The target, a copper-binding protein, had this sequence: MNLKIATALVLSLSTAGIARAEITVSEAYARAAMPSAPTGAIYMVLHNDGPEDDRLLAAESEIAAKTMLHGSSESAGGVMKMTGHAQGVVIPAGGSHAFAQGGDHVMLMGLTRSLEQGATVSLVLTFEQAGEMRLEVPVDLER

The starting binder was a nanobody (VHH): EVQLVESGGGVVQPGGSLRLSCVASRIDNTPSPMAWYRQTPGNQRDWLATITSLGDTNYADSVKGRFTVSRDNAKNTVYLQMNSLRPEDTALYYCRDFKYNYWGQGTLVTVSS

Here is the predicted structure of the unmutated complex.
């Protein structure tokens, strides 16, 4: 009654290779809109090689007081708006999702230091299926 | 390794409030990203809210404005404050750790009219 319940439920489903192995990241870079700006952005492409959709639920970086998943969308009337992703960002099974300029991005608010060309920014991504992923993202102000 | 223990569930009237707690016992005391989920019989677990190690939060639309997730890293505890509860919020509520991909055992919330 005791042993089988504890072992079967918790460990085998959650940890079985689903974590970071199914999501890969390419073309990641960080930049600021202007020198010494208090806000920066991270762009990247997320690839999901797994059999199920995944969802980016959150991002965080110690370089920022607050980190948000933001989307840029064109409203009626052609005005670009920055919006938060309340439900996270879906990365389709076998597909990818781009965080590109003019679209979705990771917003870094209240930067504690300037984003200098050639430095790196620590980024932690939280995926619903893949779990926690830690990245070192290069700063590239010329992109 | 981590062990997660939820508490604070119970029976409450519609419109009422409850505060759930999730205490993590970790080999180290390093905070990790955490989330709350809930499950009704015959259905998959539904994501409700995530809180990062540094305290940034995101919410599902179904609970945004009514539920608030918070954390006290000194106590290795994550909270879910649930306000304006409705009968459809009746469920087993789980917390989850994303660093080790562990789940708690769940705490039952019943909102009865």
């Amino acid at each position: 009654m005791n042993l089988k319940i504890a072992t079967a439920l918790v460990l085998s489903l959650s940890t079985a290779g689903i974590a970071r192995a199914e999501i890969t990241v390419s073309e990641a870079y960080a930049r600021a809109a202007m020198p010494s700006a208090p806000t920066g952005a991270i762009y990247m492409v997320l690839h999901n090689d797994g059999p199920e959709d995944d969802r980016l639920l959150a991002a965080e970086s110690e370089i920022a007081a607050k980190t948000m998943l933001h989307g840029s969308s064109e409203s009626a009337g052609g005005v670009m708006k920055m919006t938060g992703h309340a439900q996270g960002v879906v990365i389709p099974a076998g597909g990818s999702h781009a965080f590109a300029q003019g679209g979705d991005h990771v917003m870094l608010m209240g930067l504690t230091r300037s984003l200098e060309q050639g430095a790196t920014v620590s980024l932690v991504l939280t995926f619903e299926q893949a779990g926690e992923m830690r990245l070192e993202v290069p700063v590239d102000l010329e992109r | 390794e981590v062990q997660l223990v939820e508490s604070g569930g119970g029976v409450v009237q519609p419109g009422g409030s409850l505060r759930l707690s999730c205490v993590a016992s970790r080999i180290d005391n390093t905070p990790s990203p955490m989330a709350w989920y809930r499950q009704t019989p015959g259905n998959q677990r539904d994501w409700l809210a995530t809180i990062t190690s540094l305290g940034d939060t995101n919410y599902a639309d179904s609970v945004k404005g009514r539920f608030t997730v918070s954390r006290d890293n000194a106590k290795n505890t994550v909270y879910l404050q649930m306000n304006s509860l409705r009968p459809e919020d009746t469920a087993l509520y789980y917390c989850r750790d994303f660093k080790y991909n562990y789940w708690g055992q769940g705490t039952l919330v019943t909102v009865s009219s």

The site lay across two stretches of target strand and loop, roughly Arg55 to Leu69 and Thr126 to Arg134, with the loop around Gln87 alongside. It offered exposed backbone, a hydrophobic side chain at Leu57 and several glutamates. Residues are numbered sequentially along each chain, not by an antibody scheme. All structures and binding outcomes here were computed, and none was checked by experiment.

Trial 1 made L54F/F98L in the starting design. The binder's Leu54, in CDR2, lay against target Glu60 and hydrogen-bonded to it through its backbone. Phe98, in CDR3, nestled among target Leu57, Thr126, Phe127, Glu128 and Gly131 and paired backbones with Glu132. The two mutations were predicted to impair binding severely, and no reliable pose emerged. Leucine may have been too small to replace the ring, but either change could have been responsible.

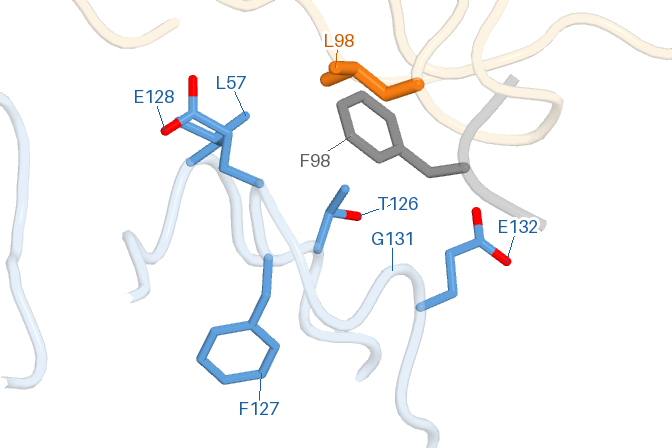
F98L is shown with target Leu57, Thr126, Phe127, Glu128, Gly131 and Glu132, with the old side chain gray, the new one orange and the target's residues blue. Only one of the repeated predictions is pictured each time, with dashes for its possible hydrogen bonds; the text counts only contacts that most of the models share.

Trial 2 combined P31F/D56T. Pro31 in CDR1 had no steady partner, whereas Asp56 in CDR2 rested on target Lys66 and Thr67 and hydrogen-bonded to the Thr67 backbone. Predicted binding was greatly impaired, and the nanobody could not be placed with confidence. A branched threonine might have missed that hydrogen bond, or replacing the proline might have reshaped CDR1.

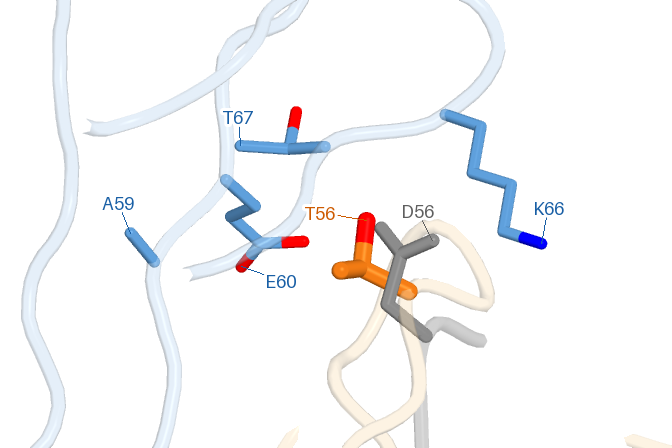
D56T is shown beside target Ala59, Glu60, Lys66 and Thr67.

In trial 3, S53D changed a CDR2 serine whose backbone hydrogen-bonded to target Glu60. This mutation alone was predicted to impair binding heavily. There was no trustworthy complex to inspect, but a larger, negative side chain would plausibly be both crowded and repelled beside that glutamate.

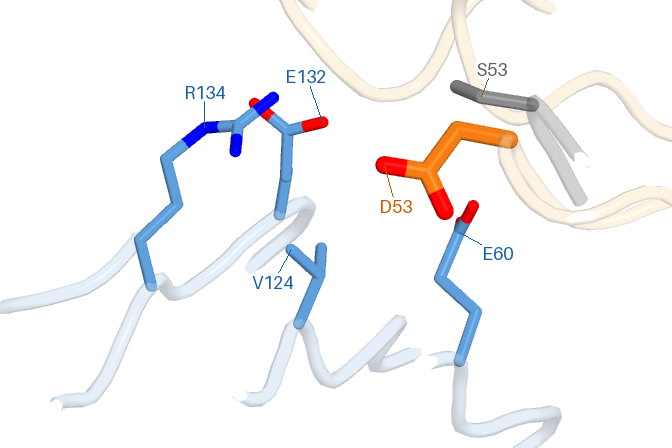
S53D is laid onto the earlier design's pose, near target Glu60, Val124, Glu132 and Arg134.

Trial 4 tested P33Y/F98L. Pro33 in CDR1 sat against target Thr126 and Glu132, sharing both with the binder's Phe98. The pair was predicted to impair binding sharply and left the pose uncertain. Tyrosine may not have fitted the proline's space. F98L, shared with trial 1, was also suspect, although it was never tested alone.

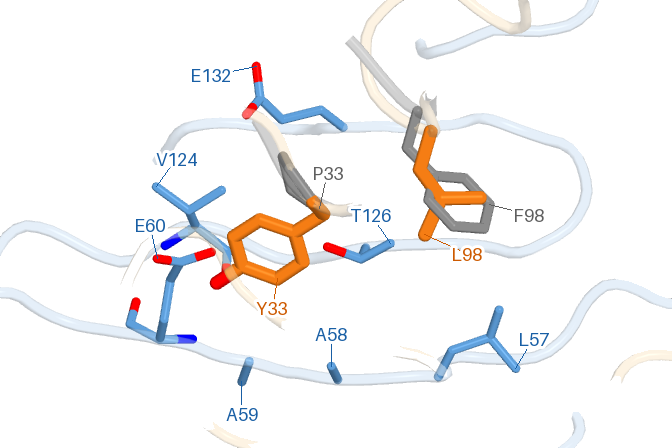
P33Y/F98L is laid onto the earlier design's pose, with target residues including Leu57, Glu60, Thr126 and Glu132.

Trial 5, L54Y/Y59F, altered two CDR2 residues: Leu54, on target Glu60, and Tyr59, which grazed target Ala86 and Gln87. The prediction was for much impaired binding, with no dependable pose. Both aromatic replacements at binder position 54 had now accompanied large losses, suggesting that a ring fitted poorly there, though each came with a second mutation.

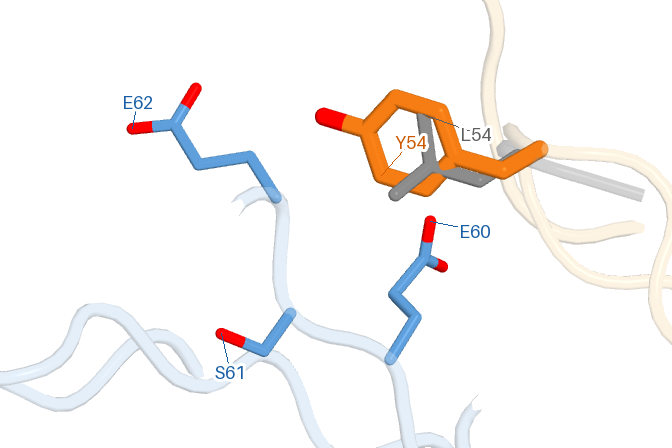
L54Y is laid onto the earlier design's pose, beside target Glu60, Ser61 and Glu62.

In trial 6, Y102F removed the hydroxyl from a CDR3 tyrosine that had no lasting contact with the target. Predicted binding was essentially unchanged. The phenylalanine found no partner either, so the hydroxyl seemed dispensable. The binder's Phe98 lost its contact with target Phe127 at no evident cost.

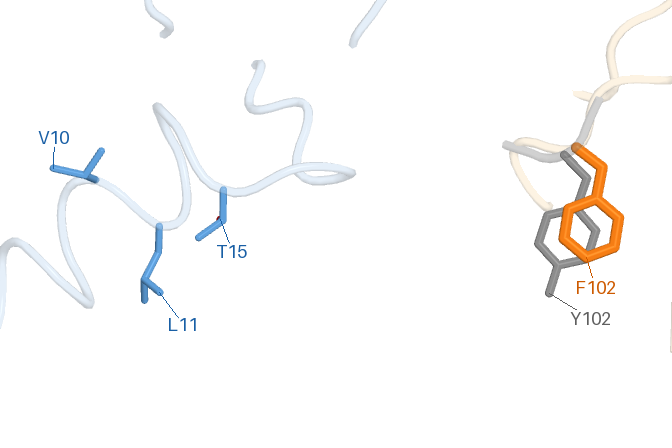
Y102F is shown with target Val10, Leu11 and Thr15.

Trial 7 used Y100W to enlarge another CDR3 tyrosine without a steady target contact. This was predicted to leave binding about where it was. The tryptophan did not engage the target, so its extra surface presumably went unused. The starting design remained the running best.

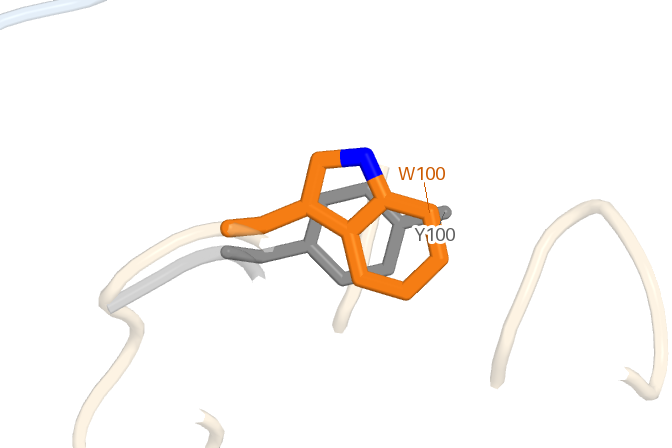
Y100W is shown with no target residue close enough to be drawn.

Trial 8 introduced N101K in CDR3, where the asparagine only brushed target Ala130 and Gly131. The mutation was predicted to improve binding, and this design became the running best. Lys101 hydrogen-bonded to the backbone of target Ala130, although it also came near the like charge of target Arg20. The longer side chain probably brought a donor within reach of the carbonyl, gaining more than the repulsion cost.

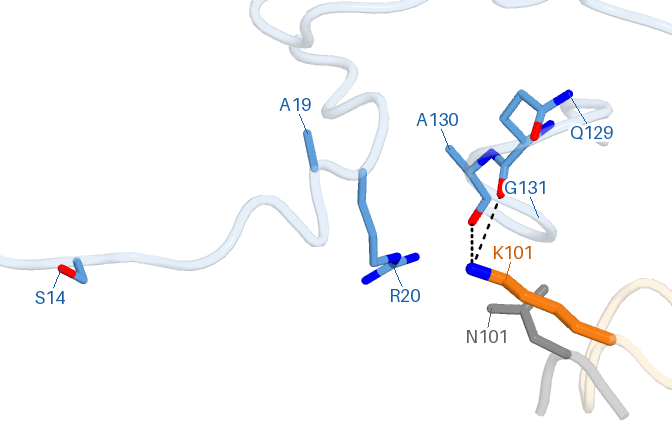
N101K is shown among target residues including Arg20, Gln129, Ala130 and Gly131.

Trial 9 added Y59R/K99R to that design, in which the binder's Tyr59 lightly touched target Gln87 and its Lys99 just reached target Glu132. Together they were predicted to improve binding, and both were carried forward. Arg99 lay against target Glu132 and formed a salt bridge with it, despite the nearby target Arg134. Arg59 only skimmed target Ala86, while the binder's Asn58 gained a hydrogen bond to the backbone of target His85. The salt bridge was an attractive explanation, but the two contributions could not be separated.

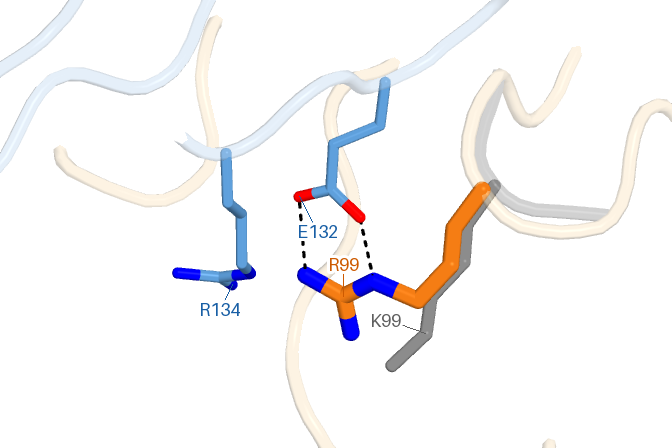
K99R is shown with target Glu132 and Arg134.

In trial 10, K101E reversed the charge of the binder lysine that bonded to the backbone of target Ala130. The change was predicted to impair binding and was dropped. Glu101 made a salt bridge with target Arg20, but a carboxylate cannot donate a hydrogen bond to a carbonyl. Across asparagine, lysine and glutamate, reaching that backbone appeared to matter more than complementing the arginine.

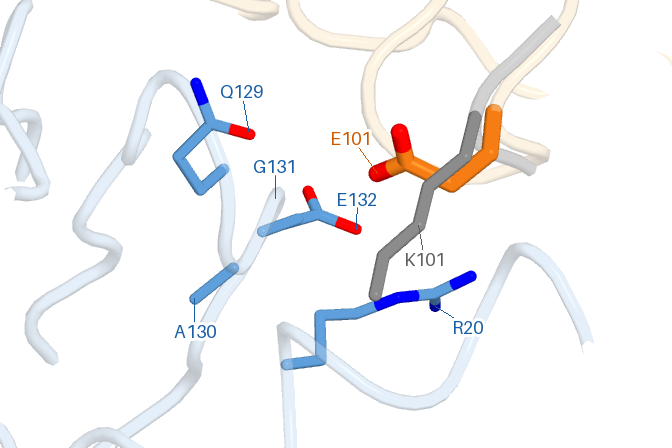
K101E is shown near target Arg20 and the stretch from Gln129 to Glu132.

Trial 11, D56S, shortened the CDR2 aspartate that leaned on target Thr67 and hydrogen-bonded to its backbone. Predicted binding was impaired, so Asp56 stayed. Serine made only glancing contact with target Lys66 and Thr67, and a new hydrogen bond from the binder's Thr52 to target Glu60 did not compensate. Aspartate's reach probably mattered, which would also fit the threonine in trial 2.

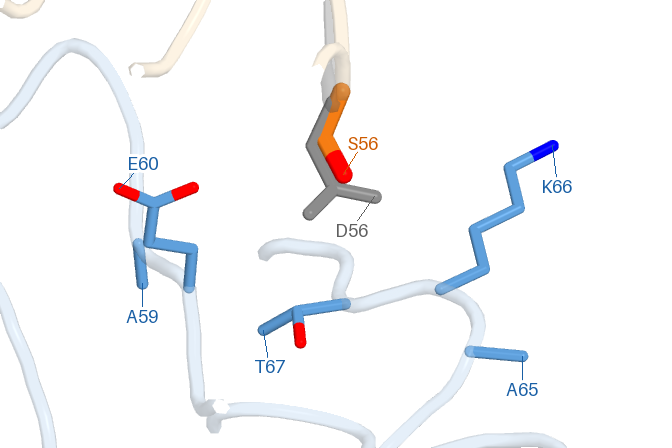
D56S is shown with target Ala59, Glu60, Ala65, Lys66 and Thr67.

Trial 12 paired N29G/N58Y. Asn29 in CDR1 had no stable contact, while Asn58 in CDR2 hydrogen-bonded to the backbones of target Leu57 and His85 and touched Ala86. The combination was predicted to improve binding and became the running best. Tyr58 lay against target Ala58, Met68 and Leu69 and hydrogen-bonded to the backbones of Ala59 and Thr67. Around it, the binder's Thr50 moved from target Leu57 to Ala58, and its Asp56 came close to the like charge of target Glu60. Target Ala86 lost contact with binder Trp47 but paired backbones with binder Asp61. Tyrosine plausibly helped by covering nonpolar surface while still satisfying backbone groups. Gly29 made no steady contact, though an indirect effect remained possible.

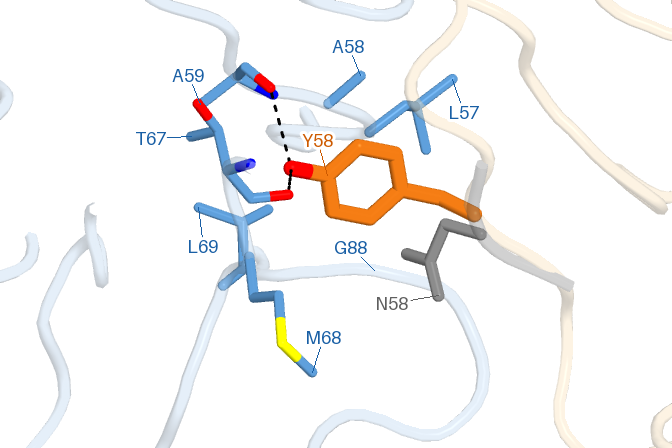
N58Y is shown among target residues including Ala58, Ala59, Thr67, Met68 and Leu69.

Trial 13 made L54M/Y58I. The binder's Leu54 now touched target Glu60 and Glu62, and Tyr58 occupied the patch around target Met68. These mutations were predicted to impair binding severely, and neither was kept. Met54 preserved the leucine's contacts, but Ile58 gave up all of the tyrosine's and touched only target Ala86. The pose shifted, with binder Arg59 and Asp61 bonding to target Gln87 and binder Tyr37 no longer resting on target Glu128. The contacts pointed to the loss of the ring and hydroxyl, without clearing the methionine.

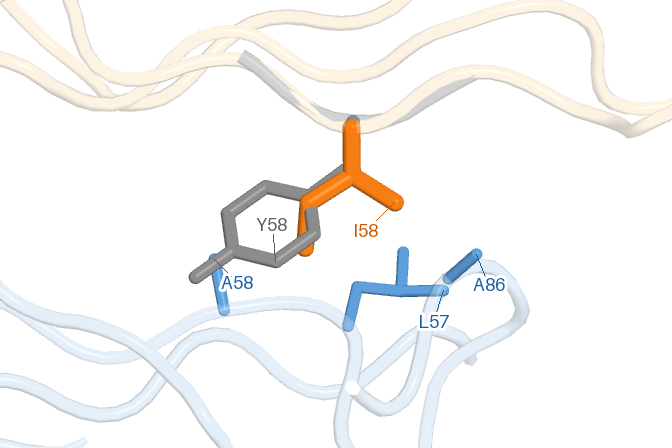
Y58I is shown with the old binder laid onto the new pose, near target Leu57, Ala58 and Ala86.

In trial 14, Y58N/R99K restored two starting residues, replacing the tyrosine on the target's Met68 patch and the arginine bridged to target Glu132. The reversion was predicted to impair binding, and the running best stood. Asn58 returned to the backbones of target Leu57 and His85, Lys99 touched target Glu132 without a salt bridge, and binder Asp61 lost its backbone bond to target Ala86. This agreed with the readings of trials 9 and 12, but did not show which position mattered more.

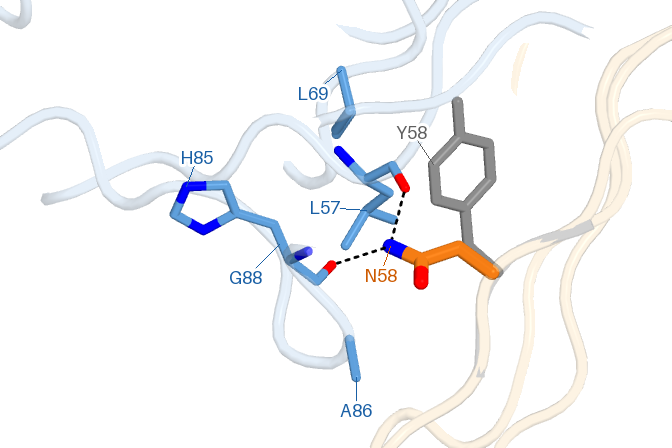
Y58N is shown with the old binder laid onto the new pose, near target Leu57, Leu69, His85, Ala86 and Gly88.

Trial 15, S53I, replaced the CDR2 serine whose backbone bonded to target Glu60. It was predicted to impair binding drastically, and no credible pose remained. Since both aspartate and the uncharged isoleucine were so poorly tolerated, charge alone was an unlikely explanation. The position probably needed a small side chain for its backbone to approach the glutamate.

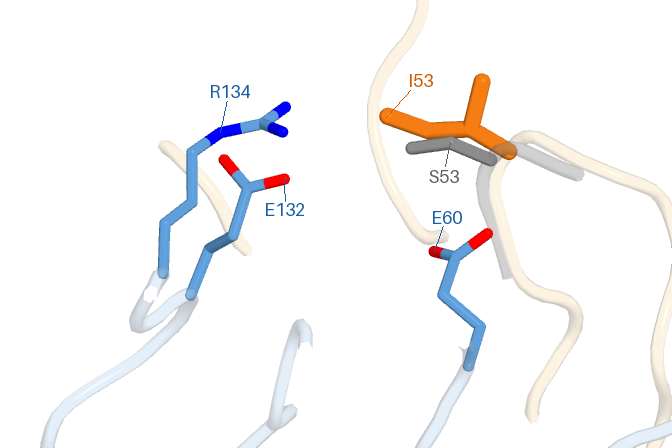
S53I is laid onto the earlier design's pose, near target Glu60, Glu132 and Arg134.

The best design overall came from trial 12 and carried N29G/N58Y/Y59R/K99R/N101K. Its interface was modelled with confidence, and it was predicted to bind far better than the start. Its sequence was: EVQLVESGGGVVQPGGSLRLSCVASRIDGTPSPMAWYRQTPGNQRDWLATITSLGDTYRADSVKGRFTVSRDNAKNTVYLQMNSLRPEDTALYYCRDFRYKYWGQGTLVTVSS

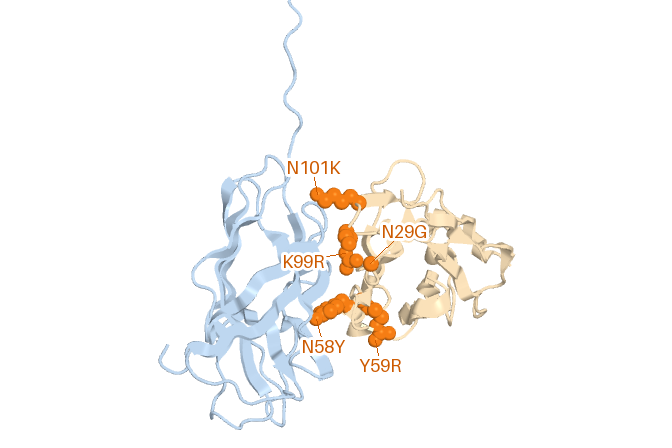
The whole final complex is shown with the target pale blue, the binder pale orange and the side chains that differ from the start as orange spheres.

Taken together, the predictions favored a binder that satisfied this target's exposed backbone while covering its small nonpolar patches. In CDR2 that meant Thr52, a small Ser53 and Leu54 gathered around target Glu60, an aspartate at 56 reaching the backbone of target Thr67, and a tyrosine at 58 providing both packing and hydrogen bonds. In CDR3 they favored Phe98 against target Leu57 and Thr126, an arginine at 99 paired with target Glu132, and a lysine at 101 donating to the backbone of target Ala130. The binder's Pro33, Tyr37, Trp47, Thr50 and Asp61 completed the interface. The preferences at binder positions 53, 56 and 101 rested on single mutations, and those at 33, 54, 58, 98 and 99 only on paired ones.

The predictions argued against enlarging binder position 53, shortening 56 or making 101 acidic and, less certainly, against aromatic rings at 33 or 54 and aliphatic side chains at 58 or 98. Exchanging one aromatic for another at 100 or 102 brought no predicted gain.